Computed effects of sequence variants in a helical minibinder against a DUF2513 domain-containing protein

The target was a DUF2513 domain-containing protein from Ruminococcus gnavus, and the binder was a small helical protein of 65 residues. All structures and binding changes reported here are a model's predictions; none was observed in an experiment.

Target sequence: MKLNPECVRDTLIYLEDNLVMCEYFSIKGISFKTIINELSQDNKYSEEDVAYTLTQLMSAGYITGYKNYNGKDRKLSGHVDDISWSGHNFINTVRPETIWNATKKSAKKMGVASIHGIMSLASTIFNAIINDPEYISAIINNIPK

Starting binder sequence: SLEAEIARLARRLSPEARINFLYYYYDARKKGTPKAWERFYYIYYKFLSDDPAARELFEFVEAAR

Computed backbone of the complex, before any changes:
């Protein structure tokens, strides 16, 4: 099973947009079933790609919750409770289109297909931009309308 | 100006803290929805409020809000 980098970014952005804040800063989580159904619509991603992405993100510590794989039924179930600090760092590192396009290009060229590898490439590109004196302006200009 | 002071205070944050604070803060300002503000407050209180530099920036933007 190969990790799809576009699915990784879209899954994290979907979670950011759809995790519902409850009173006193609690978050109502989202089931794996819901996430898989929403992201696999219109054949954008296979259910297997989304399921694999969720599993890898959770194992790498980018999202929190639980997962359970029933080997007998070959069914993945689970629940995302929140995005971790590392998950927020990833989203905000790759949210600018220029950083994301460069990350994907480097990952393809170097044959990198793991969560750790993709984040490492994105962080390298991000750190180059961070040392720019205009960094604060870049953040402000990339806030969606 | 408000934006100049925000930028000045934000430079004291680590790069990761800066991008997360500023993104969610400006997103909440632009959208103006309860959901967007709750997300900003969640990020601040869960991840940033123990950092004195982030607390100073937070107090500044809250006073200006």
């Amino acid at each position: 099973m190969k990790l799809n980098p576009e699915c990784v970014r879209d899954t994290l952005i979907y979670l950011e947009d759809n995790l519902v804040m409850c009173e006193y800063f609690s978050i109502k989580g989202i089931s794996f079933k819901t996430i898989i159904n929403e992201l696999s619509q219109d054949n954008k991603y296979s259910e297997e790609d989304v399921a694999y992405t969720l599993t890898q993100l959770m194992s790498a510590g980018y999202i929190t919750g639980y997962k359970n794989y029933n080997g007998k039924d070959r069914k993945l179930s689970g629940h995302v409770d929140d995005i971790s600090w590392s998950g927020h760092n990833f989203i905000n590192t790759v949210r600018p289109e220029t950083i994301w396009n460069a990350t994907k290009k480097s990952a393809k060229k170097m044959g990198v297909a793991s969560i750790h590898g993709i984040m490492s490439l994105a962080s390298t590109i991000f750190n180059a931009i961070i040392n720019d004196p205009e960094y604060i302006s870049a953040i402000i200009n990339n806030i969606p309308k | 100006s408000l934006e100049a002071e925000i930028a000045r205070l934000a430079r004291r944050l680590s790069p990761e803290a800066r991008i997360n604070f500023l993104y969610y803060y400006y997103d909440a300002r632009k959208k103006g929805t309860p959901k967007a503000w709750e997300r900003f407050y969640y990020i601040y209180y869960k991840f940033l409020s123990d950092d004195p530099a982030a607390r100073e920036l937070f107090e500044f933007v809250e006073a200006a809000r």

In the modelled complex, the starting binder met the target mainly through its second and third helices. On helix 2, binder I19 and L22 lay against a greasy target surface that included F126, I136 and I139. Binder N20 hydrogen-bonded to target N89 and N92, Y23 to target R95, and Y24 to target E16 and H88. Further along, binder K30 bonded to the target backbone at I143 and P144. On helix 3, binder Y41, Y42 and Y45 met target F25, K46 formed a salt bridge with target D82, and F47 sat against target S84, W85 and H88. Each variant below was built on the best design so far, called the parent.

1. Introduced into the starting design, R12E + I19L produced a large predicted gain in binding to the target, and the double variant became the parent. Binder residue 12, on helix 1, had no lasting target contact before or after. On helix 2, L19 kept the contacts of I19 with target N92, F126, Y135 and I139, and its backbone gained a hydrogen bond to Y135. That bond may have helped, but the mutations were not separated, and the contacts hardly explain so large a change.

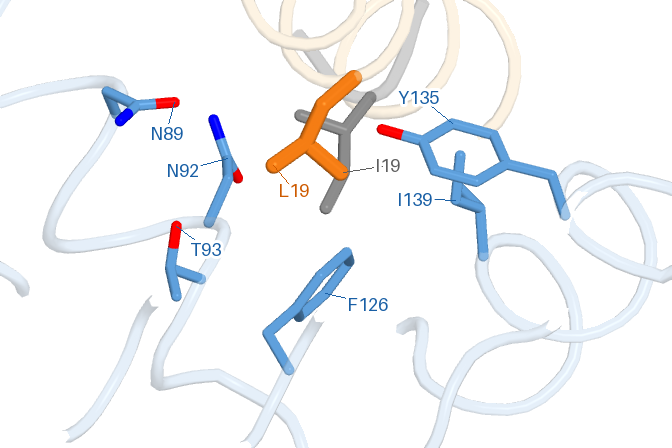
Close-up of I19L with target residues N89, N92, T93, F126, Y135 and I139; the old side chain is gray, the new one orange and the target blue. These views use one predicted model apiece and draw its polar contacts as dashes; the text counts only contacts that most of the models share.

2. With the parent as the baseline, P15L + L19H sharply lowered predicted affinity for the target, and the parent was retained. Both positions are on helix 2. In the parent, the backbone of binder P15 hydrogen-bonded to target Y135, while L19 lay against target N92, F126, Y135 and I139. The model could not place the variant reliably on the target, so there were no new contacts to compare. The cause stayed open, as did the share of each mutation.

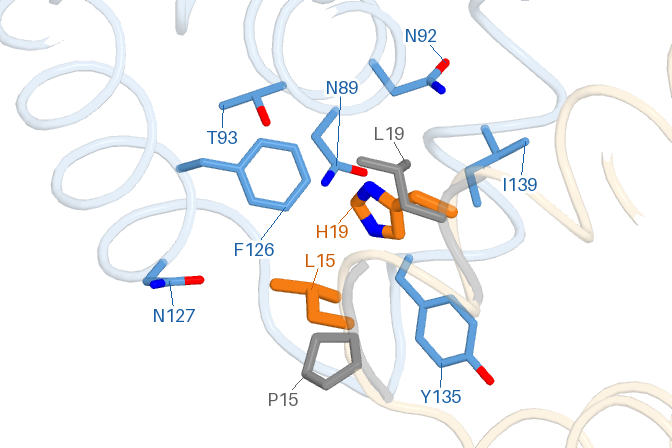
Close-up of P15L and L19H with target residues N89, N92, T93, F126, N127, Y135 and I139.

3. Model output for P15Y + L19I: impaired binding to the target, by a plain margin, so the parent stayed in place. The new Y15 hydrogen-bonded to target T93 and touched F126, but the backbone bond from binder residue 15 to target Y135 was gone. I19 kept target N92 and F126 while losing Y135, I139 and its own backbone bond to Y135. The losses around Y135 probably outweighed what the tyrosine added, though the pair cannot be split.

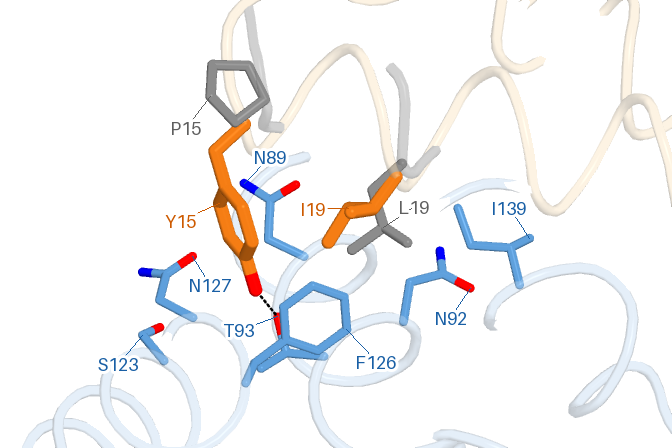
Close-up of P15Y and L19I with target residues N89, N92, T93, S123, F126, N127 and I139.

4. Introduced into the parent, L19K produced a plain predicted gain in binding to the target and was carried forward. The lysine gave up the contact with target I139 and the backbone bond to Y135. In return it hydrogen-bonded to target N89 and T93 while still touching N92, F126 and Y135. Nearby, binder A17 came against target W85 and Y24 against H88. A likely reason is that lysine pairs a polar end, suited to N89 and T93, with a carbon chain that tolerates F126.

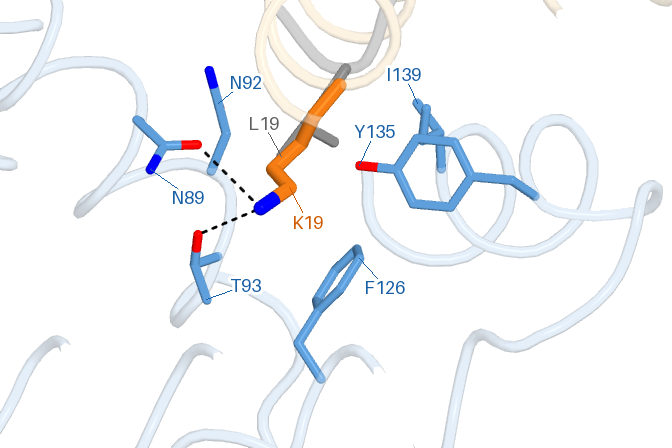
Close-up of L19K with target residues N89, N92, T93, F126, Y135 and I139.

5. With the parent as the baseline, Y23K + Y26L lowered predicted affinity for the target by a large margin, and neither mutation was kept. Binder Y23, on helix 2, had touched target N92, R95, I139 and I143 and hydrogen-bonded to R95. K23 kept only N92 and R95, placing one positive charge near another. L26 exchanged target I136 and I140 for I139 and I143. The whole binder also shifted, and A17 lost target W85. Charge repulsion at R95 is a plausible contributor, but Y26L was never tested alone.

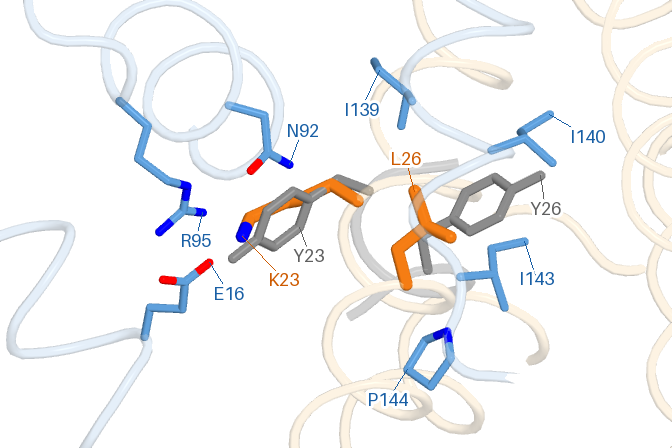
Close-up of Y23K and Y26L with target residues E16, N92, R95, I139, I140, I143 and P144.

6. Model output for E16L + A17L: strongly impaired binding to the target, so the parent was unchanged. At the start of helix 2, binder E16 had hydrogen-bonded to target W85 and N89, and the small A17 had rested against W85. The variant had no dependable predicted placement, leaving its contacts unknown. Leucine cannot replace the side-chain hydrogen bonds of E16, which may have mattered, but the added bulk at residue 17 could equally have contributed.

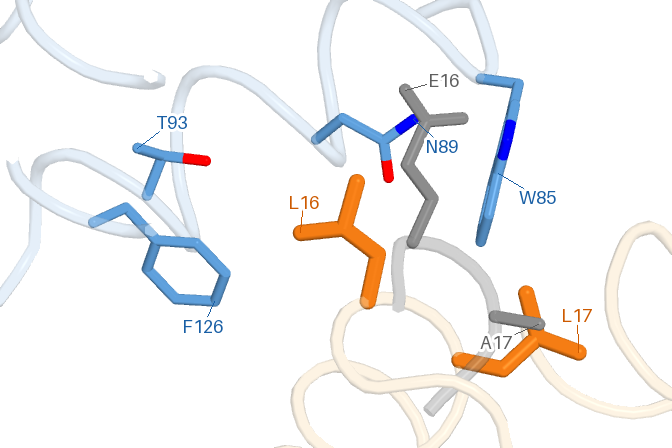
Close-up of E16L and A17L with target residues W85, N89, T93 and F126.

7. Introduced into the parent, Y23I produced no net change in predicted binding to the target, and the parent kept its tyrosine. I23 lost the hydrogen bond and contact with target R95, along with the contact with I143. It held on to target N92 and I139 and gained F126. Elsewhere, binder K35 reached target D17, while K19 lost Y135. The tyrosine's bond to R95 therefore seems to have been dispensable, perhaps because the greasy isoleucine found compensation at F126.

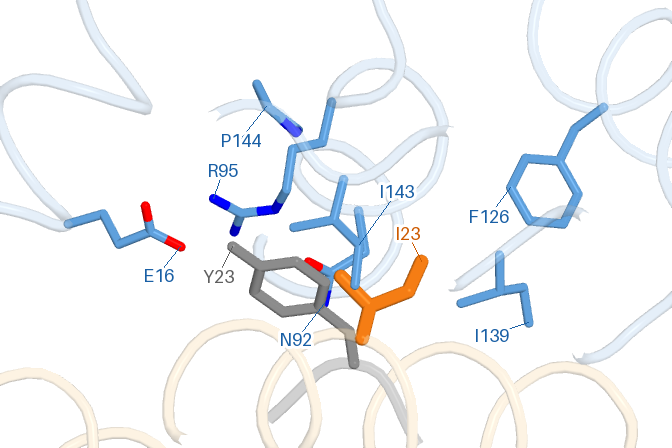
Close-up of Y23I with target residues E16, N92, R95, F126, I139, I143 and P144.

8. With the parent as the baseline, Y23N raised predicted affinity for the target by a plain margin, and N23 entered the parent. The asparagine touched only target N92 and I139, giving up both R95 and I143. Its smaller, polar side chain may suit the neighbouring N92, but a shorter set of contacts does not by itself explain a gain. As a single mutation, however, the predicted improvement belongs to residue 23.

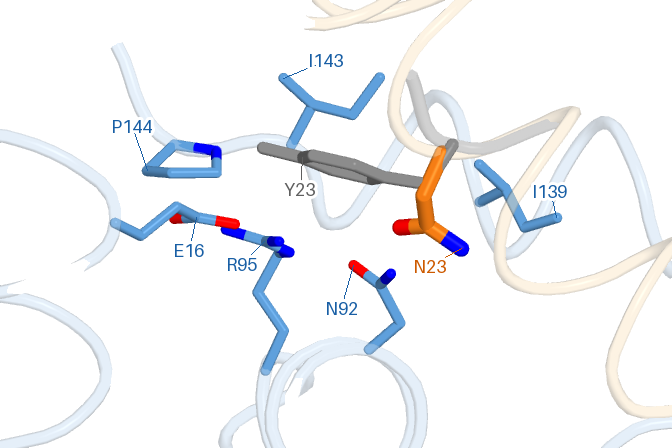
Close-up of Y23N with target residues E16, N92, R95, I139, I143 and P144.

9. Model output for K19L + K30M: improved binding to the target, by a plain margin, and both mutations were carried forward. L19 lost the lysine's hydrogen bonds to target N89 and T93 but touched N92, T93, F126 and Y135. Near the end of helix 2, M30 gave up the bond from K30 to the target backbone at I143 and lay against I140 and I143. Uncharged methionine probably suits those two isoleucines better than lysine. The gain still belongs to the pair, since neither mutation was tested alone here.

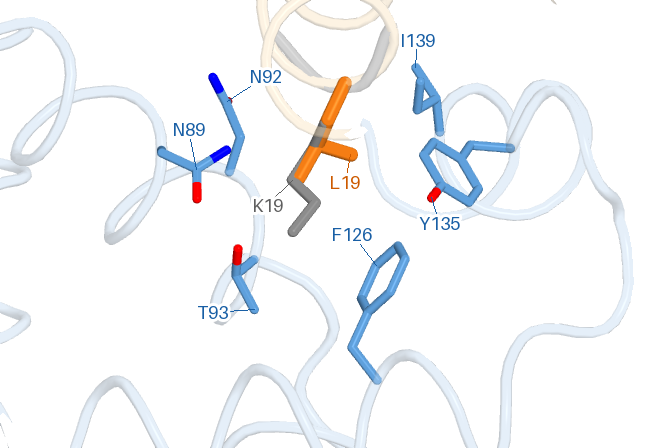
Close-up of K19L with target residues N89, N92, T93, F126, Y135 and I139.

10. Introduced into the parent, Y24H + E38R produced a large predicted loss in binding to the target and was not adopted. Binder Y24, on helix 2, had hydrogen-bonded to target E16 and H88 and also lain against N92. Binder E38, on helix 3, had only a marginal contact with target C22. The model gave no trustworthy placement for the variant. Histidine is smaller than tyrosine and may not have filled its role, but the charge reversal at residue 38 was not ruled out.

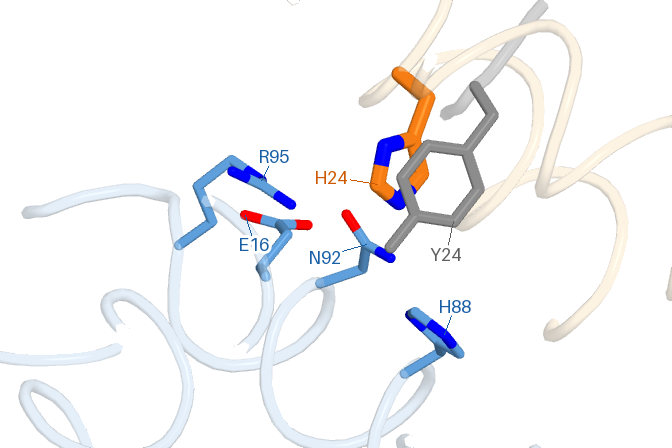
Close-up of Y24H with target residues E16, H88, N92 and R95.

11. With the parent as the baseline, A10N + F47M greatly lowered predicted affinity for the target, and the parent was kept. Binder A10, on helix 1, had no lasting target contact, whereas F47, on helix 3, sat against target S84, W85 and H88. The variant's position on the target could not be predicted with confidence. Methionine lacks the aromatic ring that may suit W85 and H88, although A10N could have done harm within the binder itself.

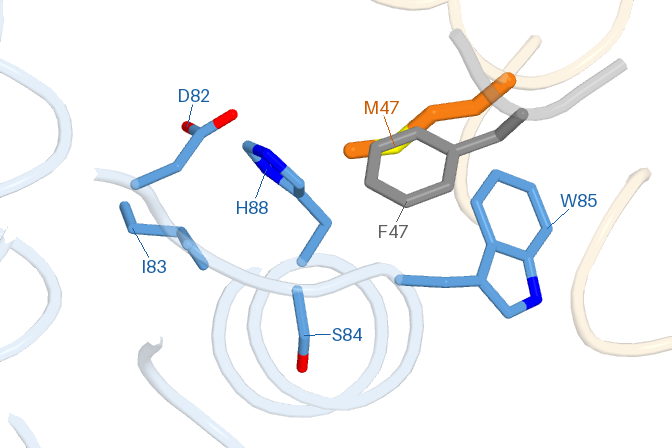
Close-up of F47M with target residues D82, I83, S84, W85 and H88.

12. Model output for Y41N + I43V: essentially unaltered binding to the target, so the parent did not change. Both residues are on helix 3. N41 lost the tyrosine's contact with target F25 and came only marginally near E23, while V43 preserved the contact of I43 with target H88. Binder R39 gained target M21, and Y42 lost I27. Valine is a close, slightly smaller relative of isoleucine, which fits the small effect; the Y41 contact appears to have been worth little, or its loss was offset.

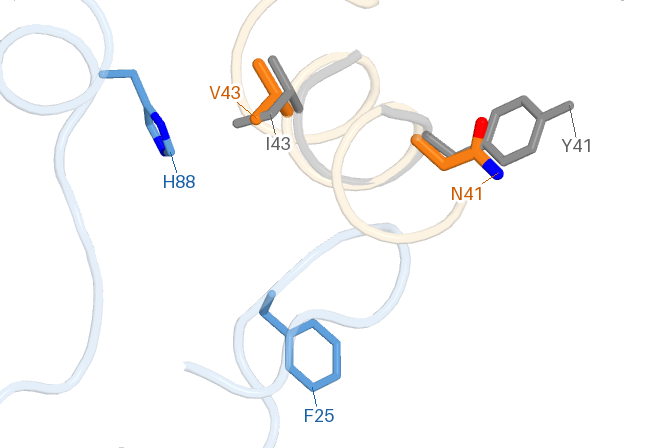
Close-up of Y41N and I43V with target residues F25 and H88.

13. Introduced into the parent, L22M + M30I produced no meaningful net change in predicted binding to the target, and neither mutation was taken up. On helix 2, M22 kept the contact with target I136 but lost I139. I30 touched the same target residues as M30, I140 and I143. Binder Y42 also regained target F25. Each swap exchanged one nonpolar side chain for another, which probably explains why so little moved.

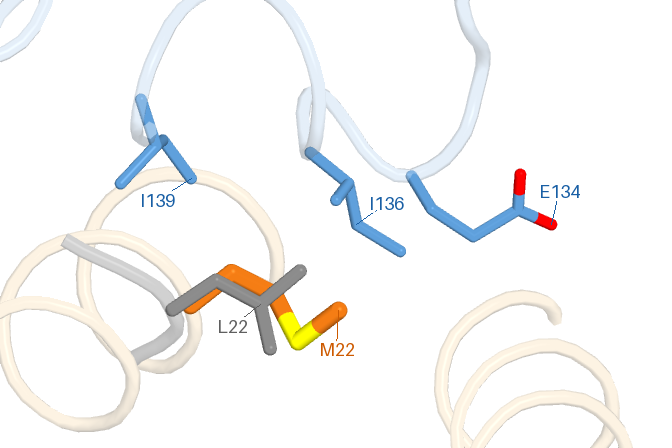
Close-up of L22M with target residues E134, I136 and I139.

14. With the parent as the baseline, D27S kept predicted affinity for the target at about the same level, and D27 remained. In the parent, this helix 2 residue was only loosely near target I143. The smaller, uncharged serine made a firmer contact there, and binder Y42 regained target F25. The extra contacts brought no clear predicted benefit, perhaps because a small polar side chain offers little to an isoleucine.

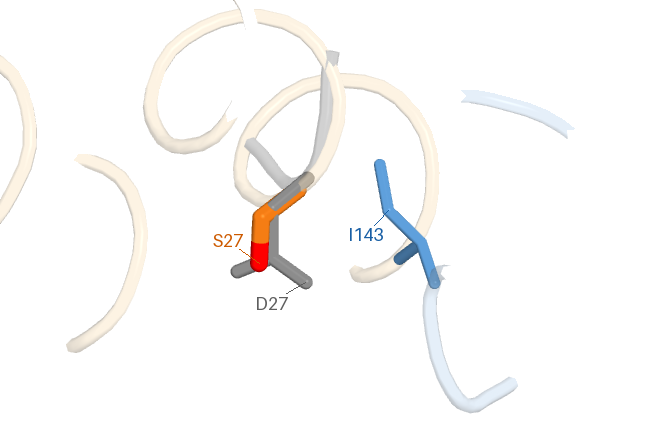
Close-up of D27S with target residue I143.

15. Model output for A7H + P15M: strongly impaired binding to the target, so the parent stood. On helix 1, H7 touched target E134 and hydrogen-bonded to S137, where A7 had been only marginally near I136. M15, on helix 2, reached target I136. Meanwhile binder N23 lost target I139, and M30 lost I140. The two larger side chains may have disturbed those contacts, but the contacts alone do not account for the size of the loss.

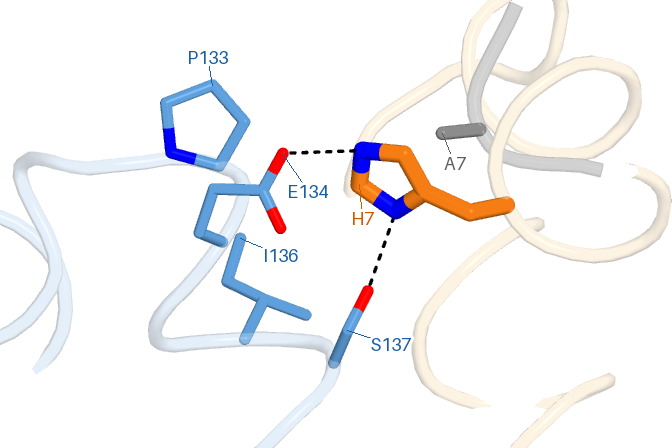
Close-up of A7H with target residues P133, E134, I136 and S137.

16. Introduced into the parent, N20L produced a plain predicted loss in binding to the target, and N20 was retained. L20, on helix 2, still touched target W85, H88 and N89 but could not make the asparagine's hydrogen bond to N92. Binder Y24 formed a bond to N92 instead, while A17 lost W85, L19 lost T93 and Y26 lost I139. The likeliest reason is that a nonpolar side chain leaves polar N92 poorly matched at this position.

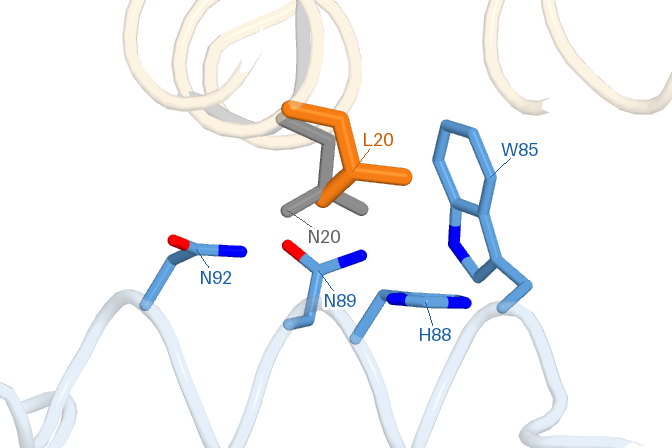
Close-up of N20L with target residues W85, H88, N89 and N92.

The best design overall was the parent established by variant 9, which carried R12E, I19L, Y23N and K30M relative to the start. Its predicted binding was far better than that of the starting design, and its modelled interface was confident.

Final binder sequence: SLEAEIARLARELSPEARLNFLNYYYDARMKGTPKAWERFYYIYYKFLSDDPAARELFEFVEAAR

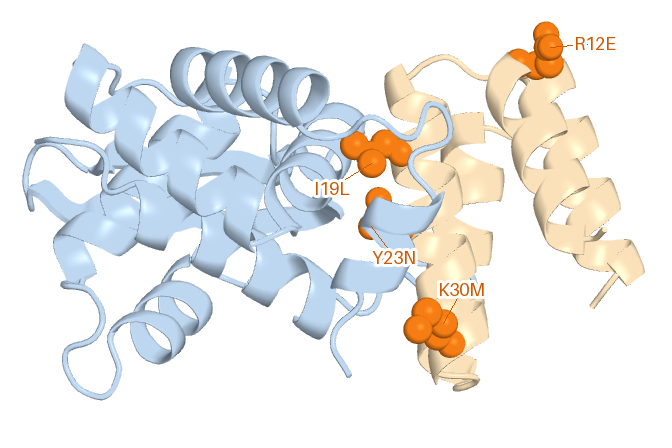
The whole final complex, with the target in pale blue, the binder in pale orange and the side chains that differ from the start as orange spheres.

Taken together, the predictions favor a binder whose second helix matches a target surface that is polar in one part and greasy in another. Beside target W85, N89 and N92, binder residue 20 should stay a polar asparagine; this is among the clearest lessons, because leucine was tested there alone. Residue 23 favors a small, neutral, polar side chain. Asparagine did better than tyrosine, isoleucine merely equalled tyrosine, and lysine, beside target R95, appeared only in a losing pair.

Residue 19 needs a side chain that can lie along target F126. Leucine and lysine each served in some parents, so the best choice seems to depend on its surroundings. Near target I140 and I143, residue 30 favors an uncharged, nonpolar side chain such as methionine or isoleucine, and residue 22 likewise tolerates leucine or methionine against I136.

Other lessons are more tentative, because the mutations came in pairs. Keeping E16, A17, Y24 and F47 is prudent, as is keeping P15, whose every replacement fell in a losing pair. On helix 3, the salt bridge from K46 to target D82 was never challenged and is best left alone, while residues 41 and 43 seem more forgiving. What to avoid is positive charge beside target R95, loss of hydrogen bonding at N92, and the assumption that more contacts mean better predicted binding.